Interviewer: The target is the bacterial UPF0102 protein EPN18_03510: MTIDKITLGKRGEDEAEKFLKKLGYKIIERNYRCSFGEVDIIAKDNYTIVFFEVKTRSNDNYGSPKCAVDWRKQKKVMAAGSEYLSRKNLNDTLVRFDVISVEAKSGAMVIEHVKDAFEGEG

The starting design is a nanobody: QVQLVESGGGLVQAGGSLRLSCAASGSILSFLFIGWYRQAPGKQREVVATSIGPDMAFYADSVKGRFTISRDNDKNTVDLQMNNLKPEDTADYYCRATRLDPSGPFLGYWGQGTQVTVSS

This is the structural model for those sequences.
């Protein structure tokens, strides 16, 4: 199956949203952007605001170094989340940072939801 | 709880320099985001520069190359070195810090502000 990268990424985010709605999340916003970075999906899990990074993978593209690149992306997502919360005046709100991994394996799309996926290195 | 106290504002001629300092009453290691916003009269508050963790910084386009933010974790201060100041930099400058653990409540703090006036 040949899918261009833009089409695969958008389809992965659509599948992530569908998956989250099935689990009872209320989707607030997709593709939030600010000066510091972006957040793929913002949703509410009861009283917790959850910021999602959606990873869409094919078999052979992304062996990323596990430390510096991942850490910088986490900080950018957290900084964007912080700006979102500030603009909405949501002090004292419970927050969480999750990853939805959408991977094409053997002609199927496999979804994994990793709660509390970001490391608390300050 | 956490207090942020700005200092270093004042009146300066265009082309001059000022150094703003933000002193926190507690450790700044717990803040992902600590930096500087400004608000000119009649305008919305806007980000100027911020430290994002220990090794990343953001600068607004209007100040890139002229302003430098620095963080001192031992003294719990964040400074803004402002060089080649322009009348357009005239504003109240506010220190802002947020704590955002990957699992926990969002906490945000503002200082009282310090005024910078750049005369032409």
């Amino acid at each position: 199956m040949t899918i261009d990268k833009i089409t695969l990424g958008k389809r992965g985010e659509d599948e992530a949203e569908k998956f989250l709605k099935k689990l009872g999340y209320k989707i607030i916003e997709r593709n939030y952007r600010c000066s510091f970075g972006e957040v793929d999906i913002i949703a509410k899990d009861n009283y917790t605001i959850v910021f999602f990074e959606v990873k869409t993978r094919s078999n052979d593209n992304y062996g990323s170094p596990k430390c510096a690149v991942d850490w910088r992306k986490q900080k950018k997502v957290m900084a964007a989340g912080s700006e979102y919360l500030s603009r909405k005046n949501l002090n004292d709100t419970l927050v969480r940072f999750d990853v939805i991994s959408v991977e094409a394996k053997s002609g199927a799309m496999v979804i994994e939801h990793v709660k509390d996926a970001f490391e608390g290195e300050g | 709880q956490v207090q942020l106290v700005e200092s270093g504002g004042g009146l300066v001629q265009a082309g001059g320099s000022l150094r703003l300092s933000c002193a926190a009453s507690g450790s700044i290691l717990s803040f992902l985001f600590i930096g500087w916003y400004r608000q000119a009269p009649g305008k919305q508050r806007e980000v100027v520069a911020t430290s994002i963790g220990p090794d990343m910084a953001f600068y607004a386009d209007s100040v890139k190359g002229r302003f430098t933010i620095s963080r001192d974790n031992d003294k719990n201060t964040v400074d803004l070195q402002m060089n080649n100041l322009k009348p357009e930099d005239t504003a109240d400058y506010y220190c802002r810090a947020t704590r955002l653990d990957p699992s926990g409540p969002f906490l945000g703090y503002w200082g009282q502000g310090t005024q910078v006036t750049v005369s032409s």

How does it sit on the target?

Designer: Every structure and binding outcome here is predicted from modeled complexes, not measured. Numbering runs sequentially along each chain, without an antibody scheme.

The binder's CDR3 lies along a target strand, making backbone hydrogen bonds to target D92, T93, V95 and F97, while binder L100 and F106 rest against a helix around target S82. Binder F33, V47, T50 and F58 gather around F36 on a target loop.

Interviewer: Does binding survive F58->L, in the binder's CDR2, intact?

Designer: Yes, predicted binding is about the same. Phenylalanine lies against target S35 and F36, and leucine against F36 and K76. Binder F33 moves from target F36 to the helix, while binder L32 leaves target M78 and binder Y37 loses its hydrogen bond to target E83. These changes may offset each other. The starting design remains the running best.

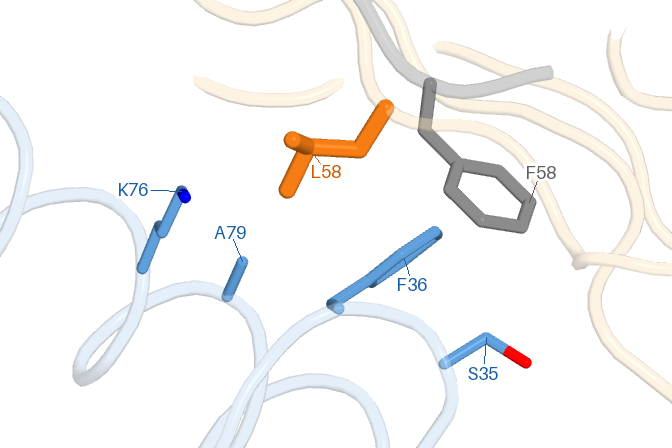
F58->L beside target S35, F36, K76 and A79, with the old side chain gray, the new one orange and target residues blue. Here and below, any dashes link polar atoms that lie close in one sampled model; the text goes by what most predictions agree on, which may be fewer bonds.

Interviewer: Should G53->W + F58->W, both in CDR2, be avoided?

Designer: Yes, predicted binding drops, so neither is kept. Binder W53 only grazes target K75 and E121, and binder W58 meets the same target S35 and F36 as phenylalanine. Although binder P54 gains contact with target W71, the bulk seems to add little. This trial cannot assign the loss to either tryptophan.

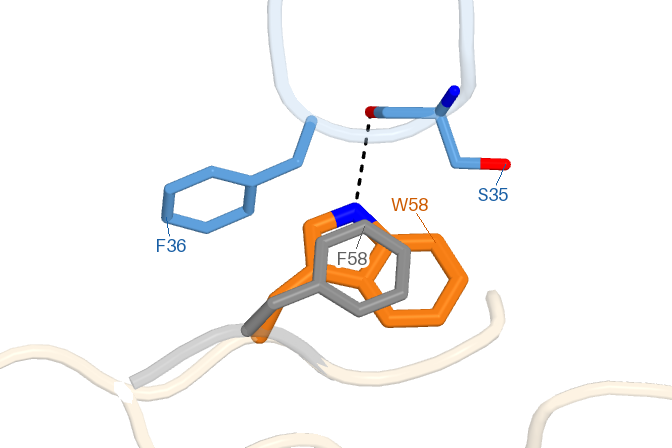
F58->W beside target S35 and F36.

Interviewer: Does L107->N, in CDR3, confer improved recognition of the target?

Designer: No, modeled recognition is essentially unaffected, and the running best stays. Leucine merely brushes target N91 and D92, whereas asparagine hydrogen-bonds to D92. An amide suits that polar patch, but the bond brings no clear benefit here.

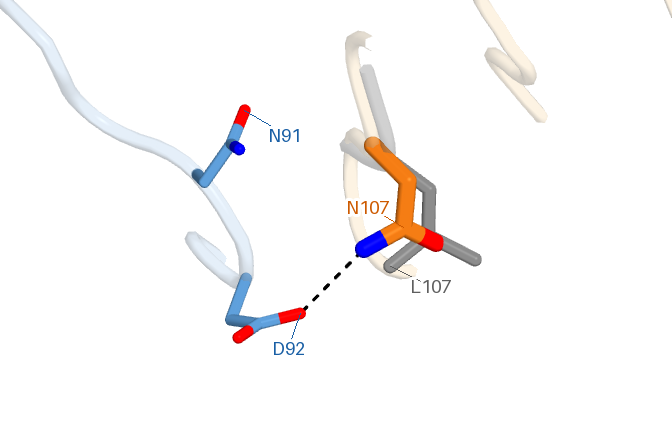
L107->N near target N91 and D92.

Interviewer: True or false: relative to the running best, G104->R + F106->M would favor binding.

Designer: False; the pair is predicted to disfavor it greatly and is dropped. Beforehand, both CDR3 residues bond to the target strand through their backbones, and the phenylalanine ring contacts target S82, L85 and N91. The variant cannot be placed reliably, so its contacts are unknown. Either substitution might upset the strand pairing.

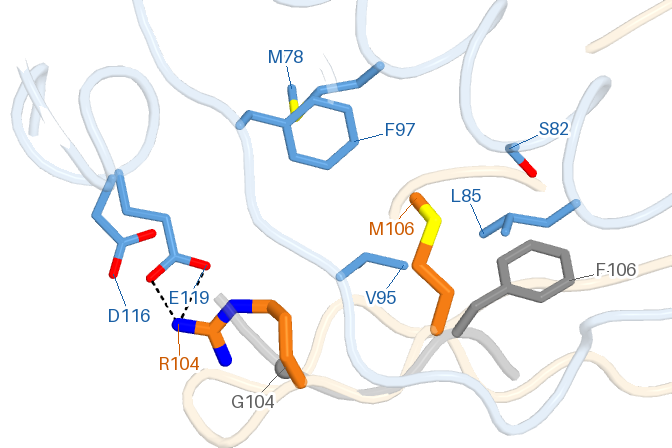
G104->R + F106->M with target M78, S82, L85, V95, F97, D116 and E119.

Interviewer: Does binding hold up with G108->A, in CDR3?

Designer: Yes, it is computed to be roughly level, leaving the running best unchanged. Alanine keeps glycine's backbone hydrogen bond to target N91, so a methyl group apparently fits. Binder F33 again shifts to the helix, and binder T98 loses its bond to target S82.

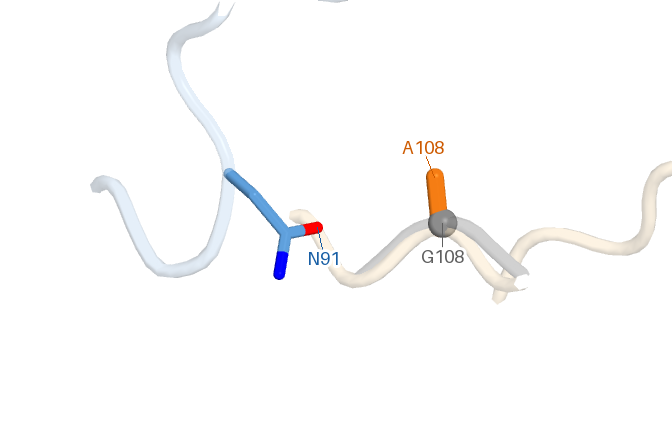
G108->A beside target N91.

Interviewer: Should P105->Q, also in CDR3, be avoided?

Designer: No, it boosts predicted binding and becomes the running best. Proline rests on target D92 and L94. Glutamine keeps the L94 contact and hydrogen-bonds to D92, plausibly helping because it offers a donor that proline lacks. Elsewhere, binder F33 trades target F36 for M78, A79 and S82, while binder R96 and T98 lose their bonds to target S86 and S82, respectively.

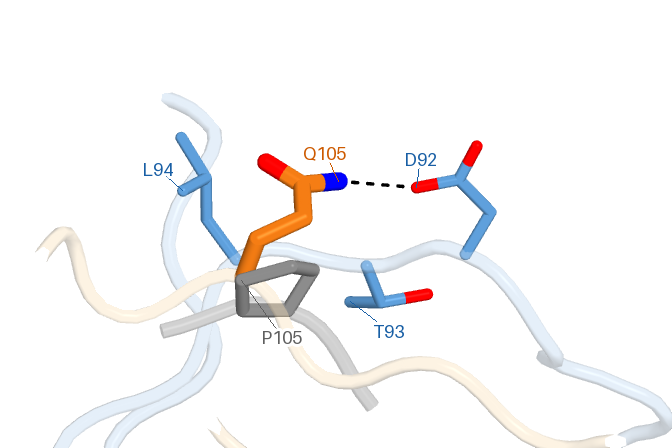
P105->Q alongside target D92, T93 and L94.

Interviewer: With binder Q105 in place, does F58->L improve recognition?

Designer: Yes, modeled recognition improves, and it is carried forward. Phenylalanine now touches target F36, K76 and A79, and the smaller, still hydrophobic leucine keeps the first two. Binder W110 gains contact with target S86, and binder Y37 loses its bond to target E83. The contacts don't clearly explain the gain, but the earlier neutral result suggests that this substitution's value depends on the rest of the binder.

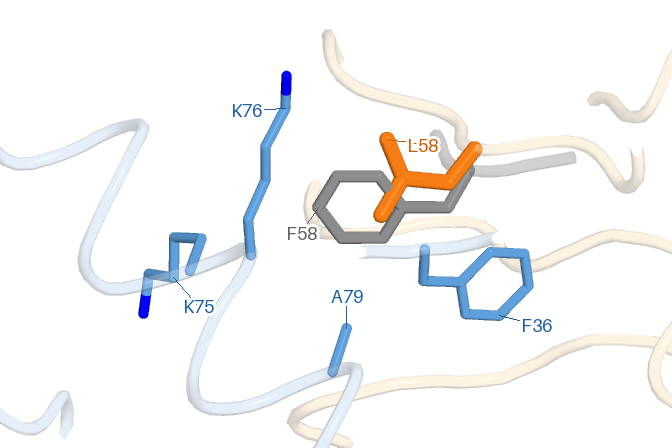
F58->L among target F36, K75, K76 and A79.

Interviewer: True or false: L107->N + G108->A would favor binding over the running best.

Designer: True, according to the prediction, and both join the running best. Binder N107 replaces leucine's packing against target D92 with a hydrogen bond, a more natural match for a carboxylate. Binder A108 keeps the backbone bond to target N91 and now nestles against it too, and binder L100 gains contact with target V95. Each substitution is neutral alone in the starting design, so the benefit could come from their pairing, the changed background, or both.

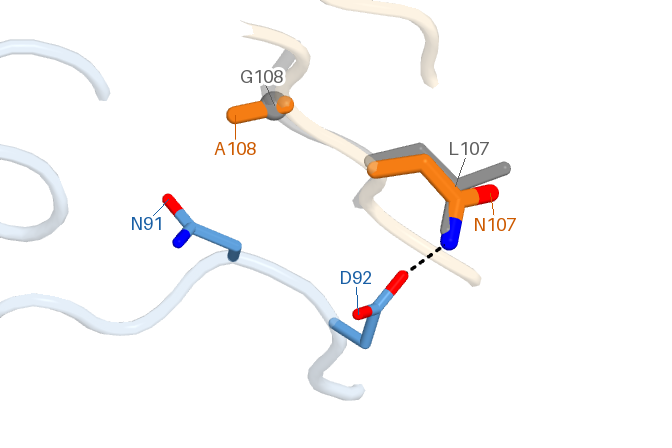
L107->N + G108->A beside target N91 and D92.

Interviewer: Does binding survive F33->G + F106->P intact?

Designer: No, predicted binding weakens sharply, and the pair is discarded. Binder F33, in CDR1, covers target M78, A79 and S82, while binder F106 covers target S82, L85, T93 and V95. No dependable arrangement emerges for the variant. Losing two aromatic rings is a likely cause, and proline also lacks a backbone NH for strand pairing, but these effects aren't separated.

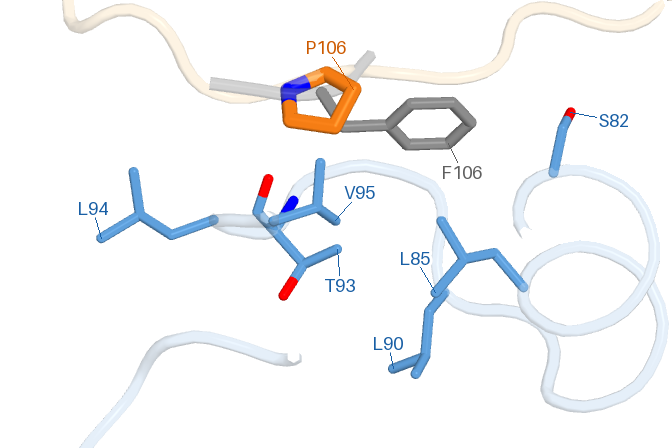
F106->P, with the variant laid onto the earlier design's pose, near target S82, L85, L90, T93, L94 and V95.

Interviewer: Is R96->Q, at the base of CDR3, one to avoid?

Designer: Yes, expected binding drops steeply, so arginine stays. It hydrogen-bonds to both the backbone and side chain of target S82 and leans on target S86. Glutamine bonds only to S86, and contacts shift along CDR3, with binder L100 leaving target F97. A shorter, neutral side chain seems unable to reproduce arginine's hold on the helix.

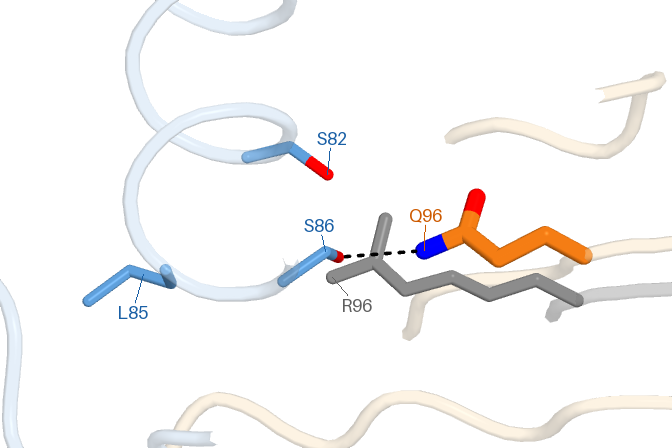
R96->Q facing target S82, L85 and S86.

Interviewer: Does F106->L alone confer improved recognition?

Designer: No, recognition worsens in the model, and phenylalanine is retained. Leucine preserves the backbone bond to target T93 and contact with target L85 and V95, but gives up packing against S82 and T93. Binder L100 also loses target V95 and F97. The larger ring probably fills the space between helix and strand better.

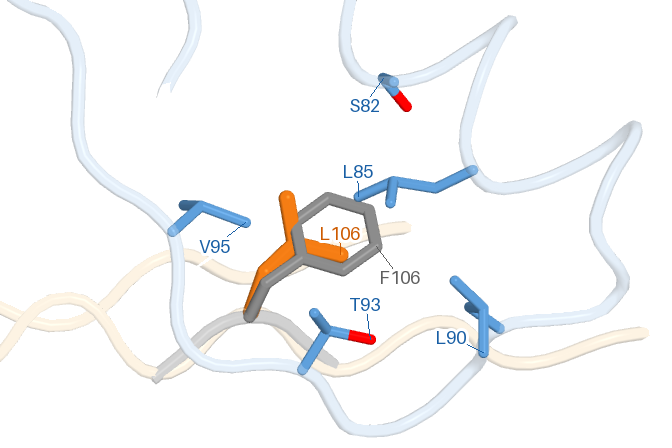
F106->L among target S82, L85, L90, T93 and V95.

Interviewer: True or false: L32->I, in CDR1, would favor binding.

Designer: False; predicted binding is about unaffected, so leucine remains. It sits against target M78, which isoleucine only skims. That hydrophobic contact appears to contribute little.

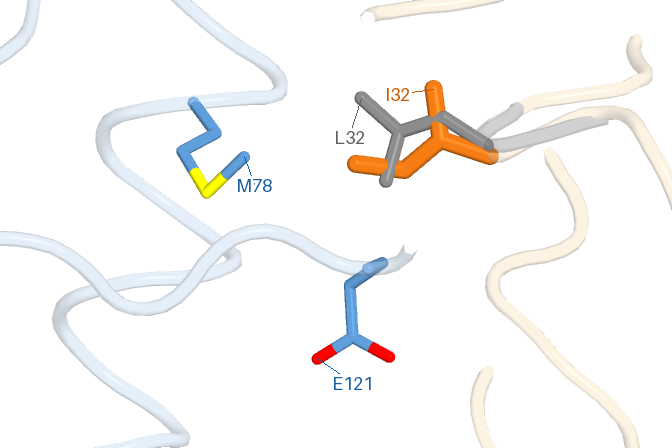
L32->I near target M78 and E121.

Interviewer: Does binding come through R96->G + G104->Y intact?

Designer: No, it is predicted to be far weaker, and neither is adopted. Binder G96 has no side chain to hold target S82 and S86 and makes no lasting contact. Binder Y104 keeps the backbone bond to target V95, though binder L100 loses target F97. Removing arginine could account for the drop, so tyrosine's share is unknown.

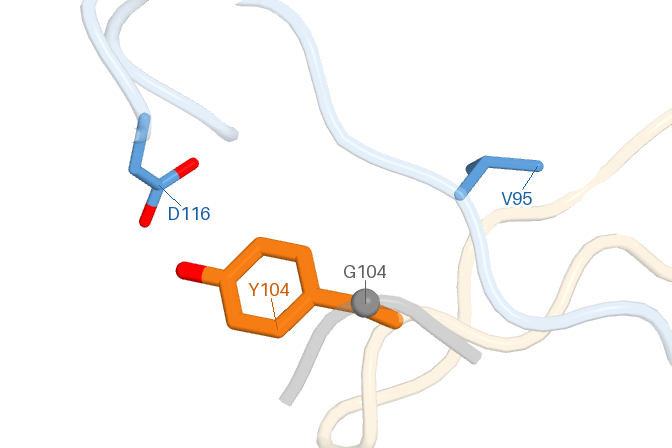
G104->Y near target V95 and D116.

Interviewer: Should R96->D be avoided?

Designer: Yes, computed binding falls a long way, and the running best stands. Aspartate keeps none of arginine's contacts with target S82 and S86, and binder Y37 loses S86 too. A new bond from binder T98 to target S82 doesn't compensate. Reversed charge may matter, but neutral glutamine also fares badly, so lost reach and hydrogen bonding is the likelier shared cause.

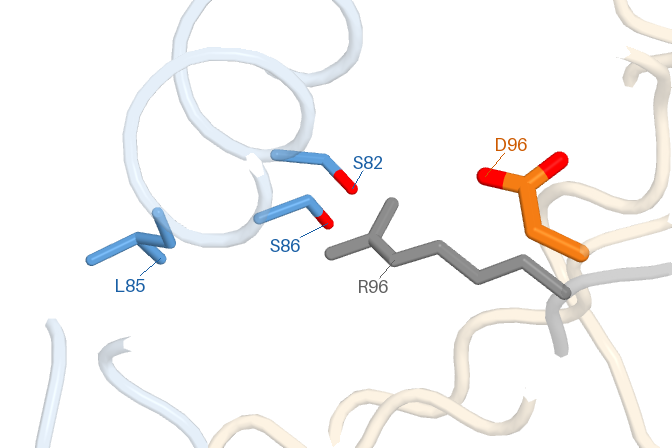
R96->D facing target S82, L85 and S86.

Interviewer: Does S103->M, in CDR3, improve recognition of the target?

Designer: No, predicted recognition hardly changes, and serine stays. Both side chains make only glancing contact with target L94, so the larger hydrophobic group seems to find nothing to bury against. Binder Q105 gains a bond to the backbone of target T93, without evident benefit.

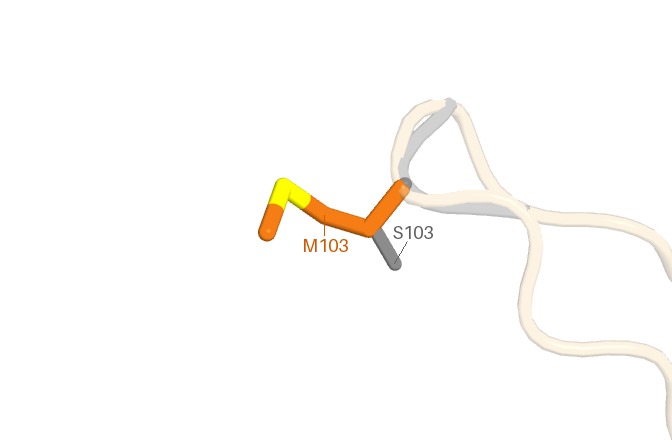
S103->M, with no target residue near enough to be drawn.

Interviewer: True or false: relative to the running best, D55->N + G104->F would favor binding.

Designer: False; the pair strongly disfavors modeled binding and is set aside. Binder D55, in CDR2, scarcely reaches target W71, and asparagine finds no stable partner. Binder F104 keeps the backbone bond to target V95, but binder L100 loses target V95 and F97, and binder L32 loses target M78. Replacing glycine may distort CDR3, which would fit the arginine and tyrosine trials there too, though none changes that position alone.

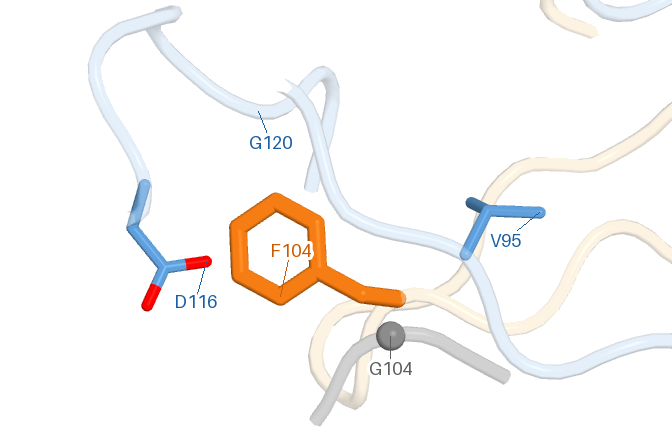
G104->F near target V95, D116 and G120.

Interviewer: Which design is best overall?

Designer: The one carrying F58->L + P105->Q + L107->N + G108->A. It is predicted to bind far better than the starting design, with a confidently modeled interface. Its sequence is: QVQLVESGGGLVQAGGSLRLSCAASGSILSFLFIGWYRQAPGKQREVVATSIGPDMALYADSVKGRFTISRDNDKNTVDLQMNNLKPEDTADYYCRATRLDPSGQFNAYWGQGTQVTVSS

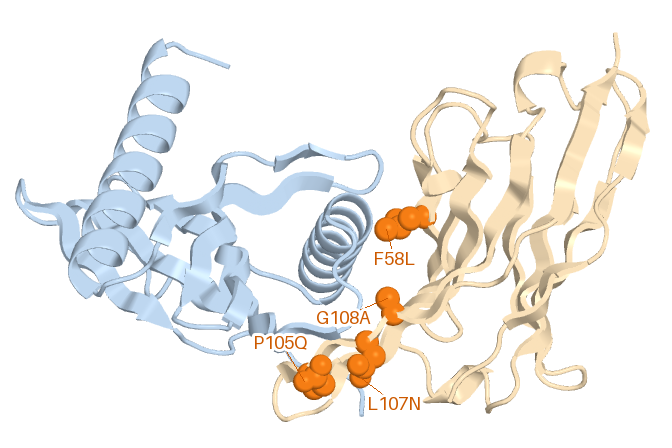
The whole final complex, with the target pale blue, the binder pale orange and side chains that differ from the start as orange spheres.

Interviewer: What does this target want from a binder?

Designer: The predictions favor a CDR3 that pairs with the target's backbone at N91, T93 and V95 while gripping the neighboring helix. The clearest preferences are binder R96, a long hydrogen-bond donor for target S82, and binder F106, an aromatic ring between helix and strand. Hydrophobic binder L100 covers target V95 and F97, and binder F33 covers the helix, though neither is varied alone.

Near target N91 and D92, the predictions favor amides at binder 105 and 107, with alanine at 108. Against target F36, they favor leucine at binder 58. The gains from binder 58 and from 107 with 108 appear only in designs already carrying Q105, while binder 32 and 103 tolerate the substitutions tried.

They argue against shortening binder R96, removing the ring of binder F106, or placing tryptophans at both binder 53 and 58. Bulky replacements for binder G104 also look risky, although that evidence comes only from paired substitutions.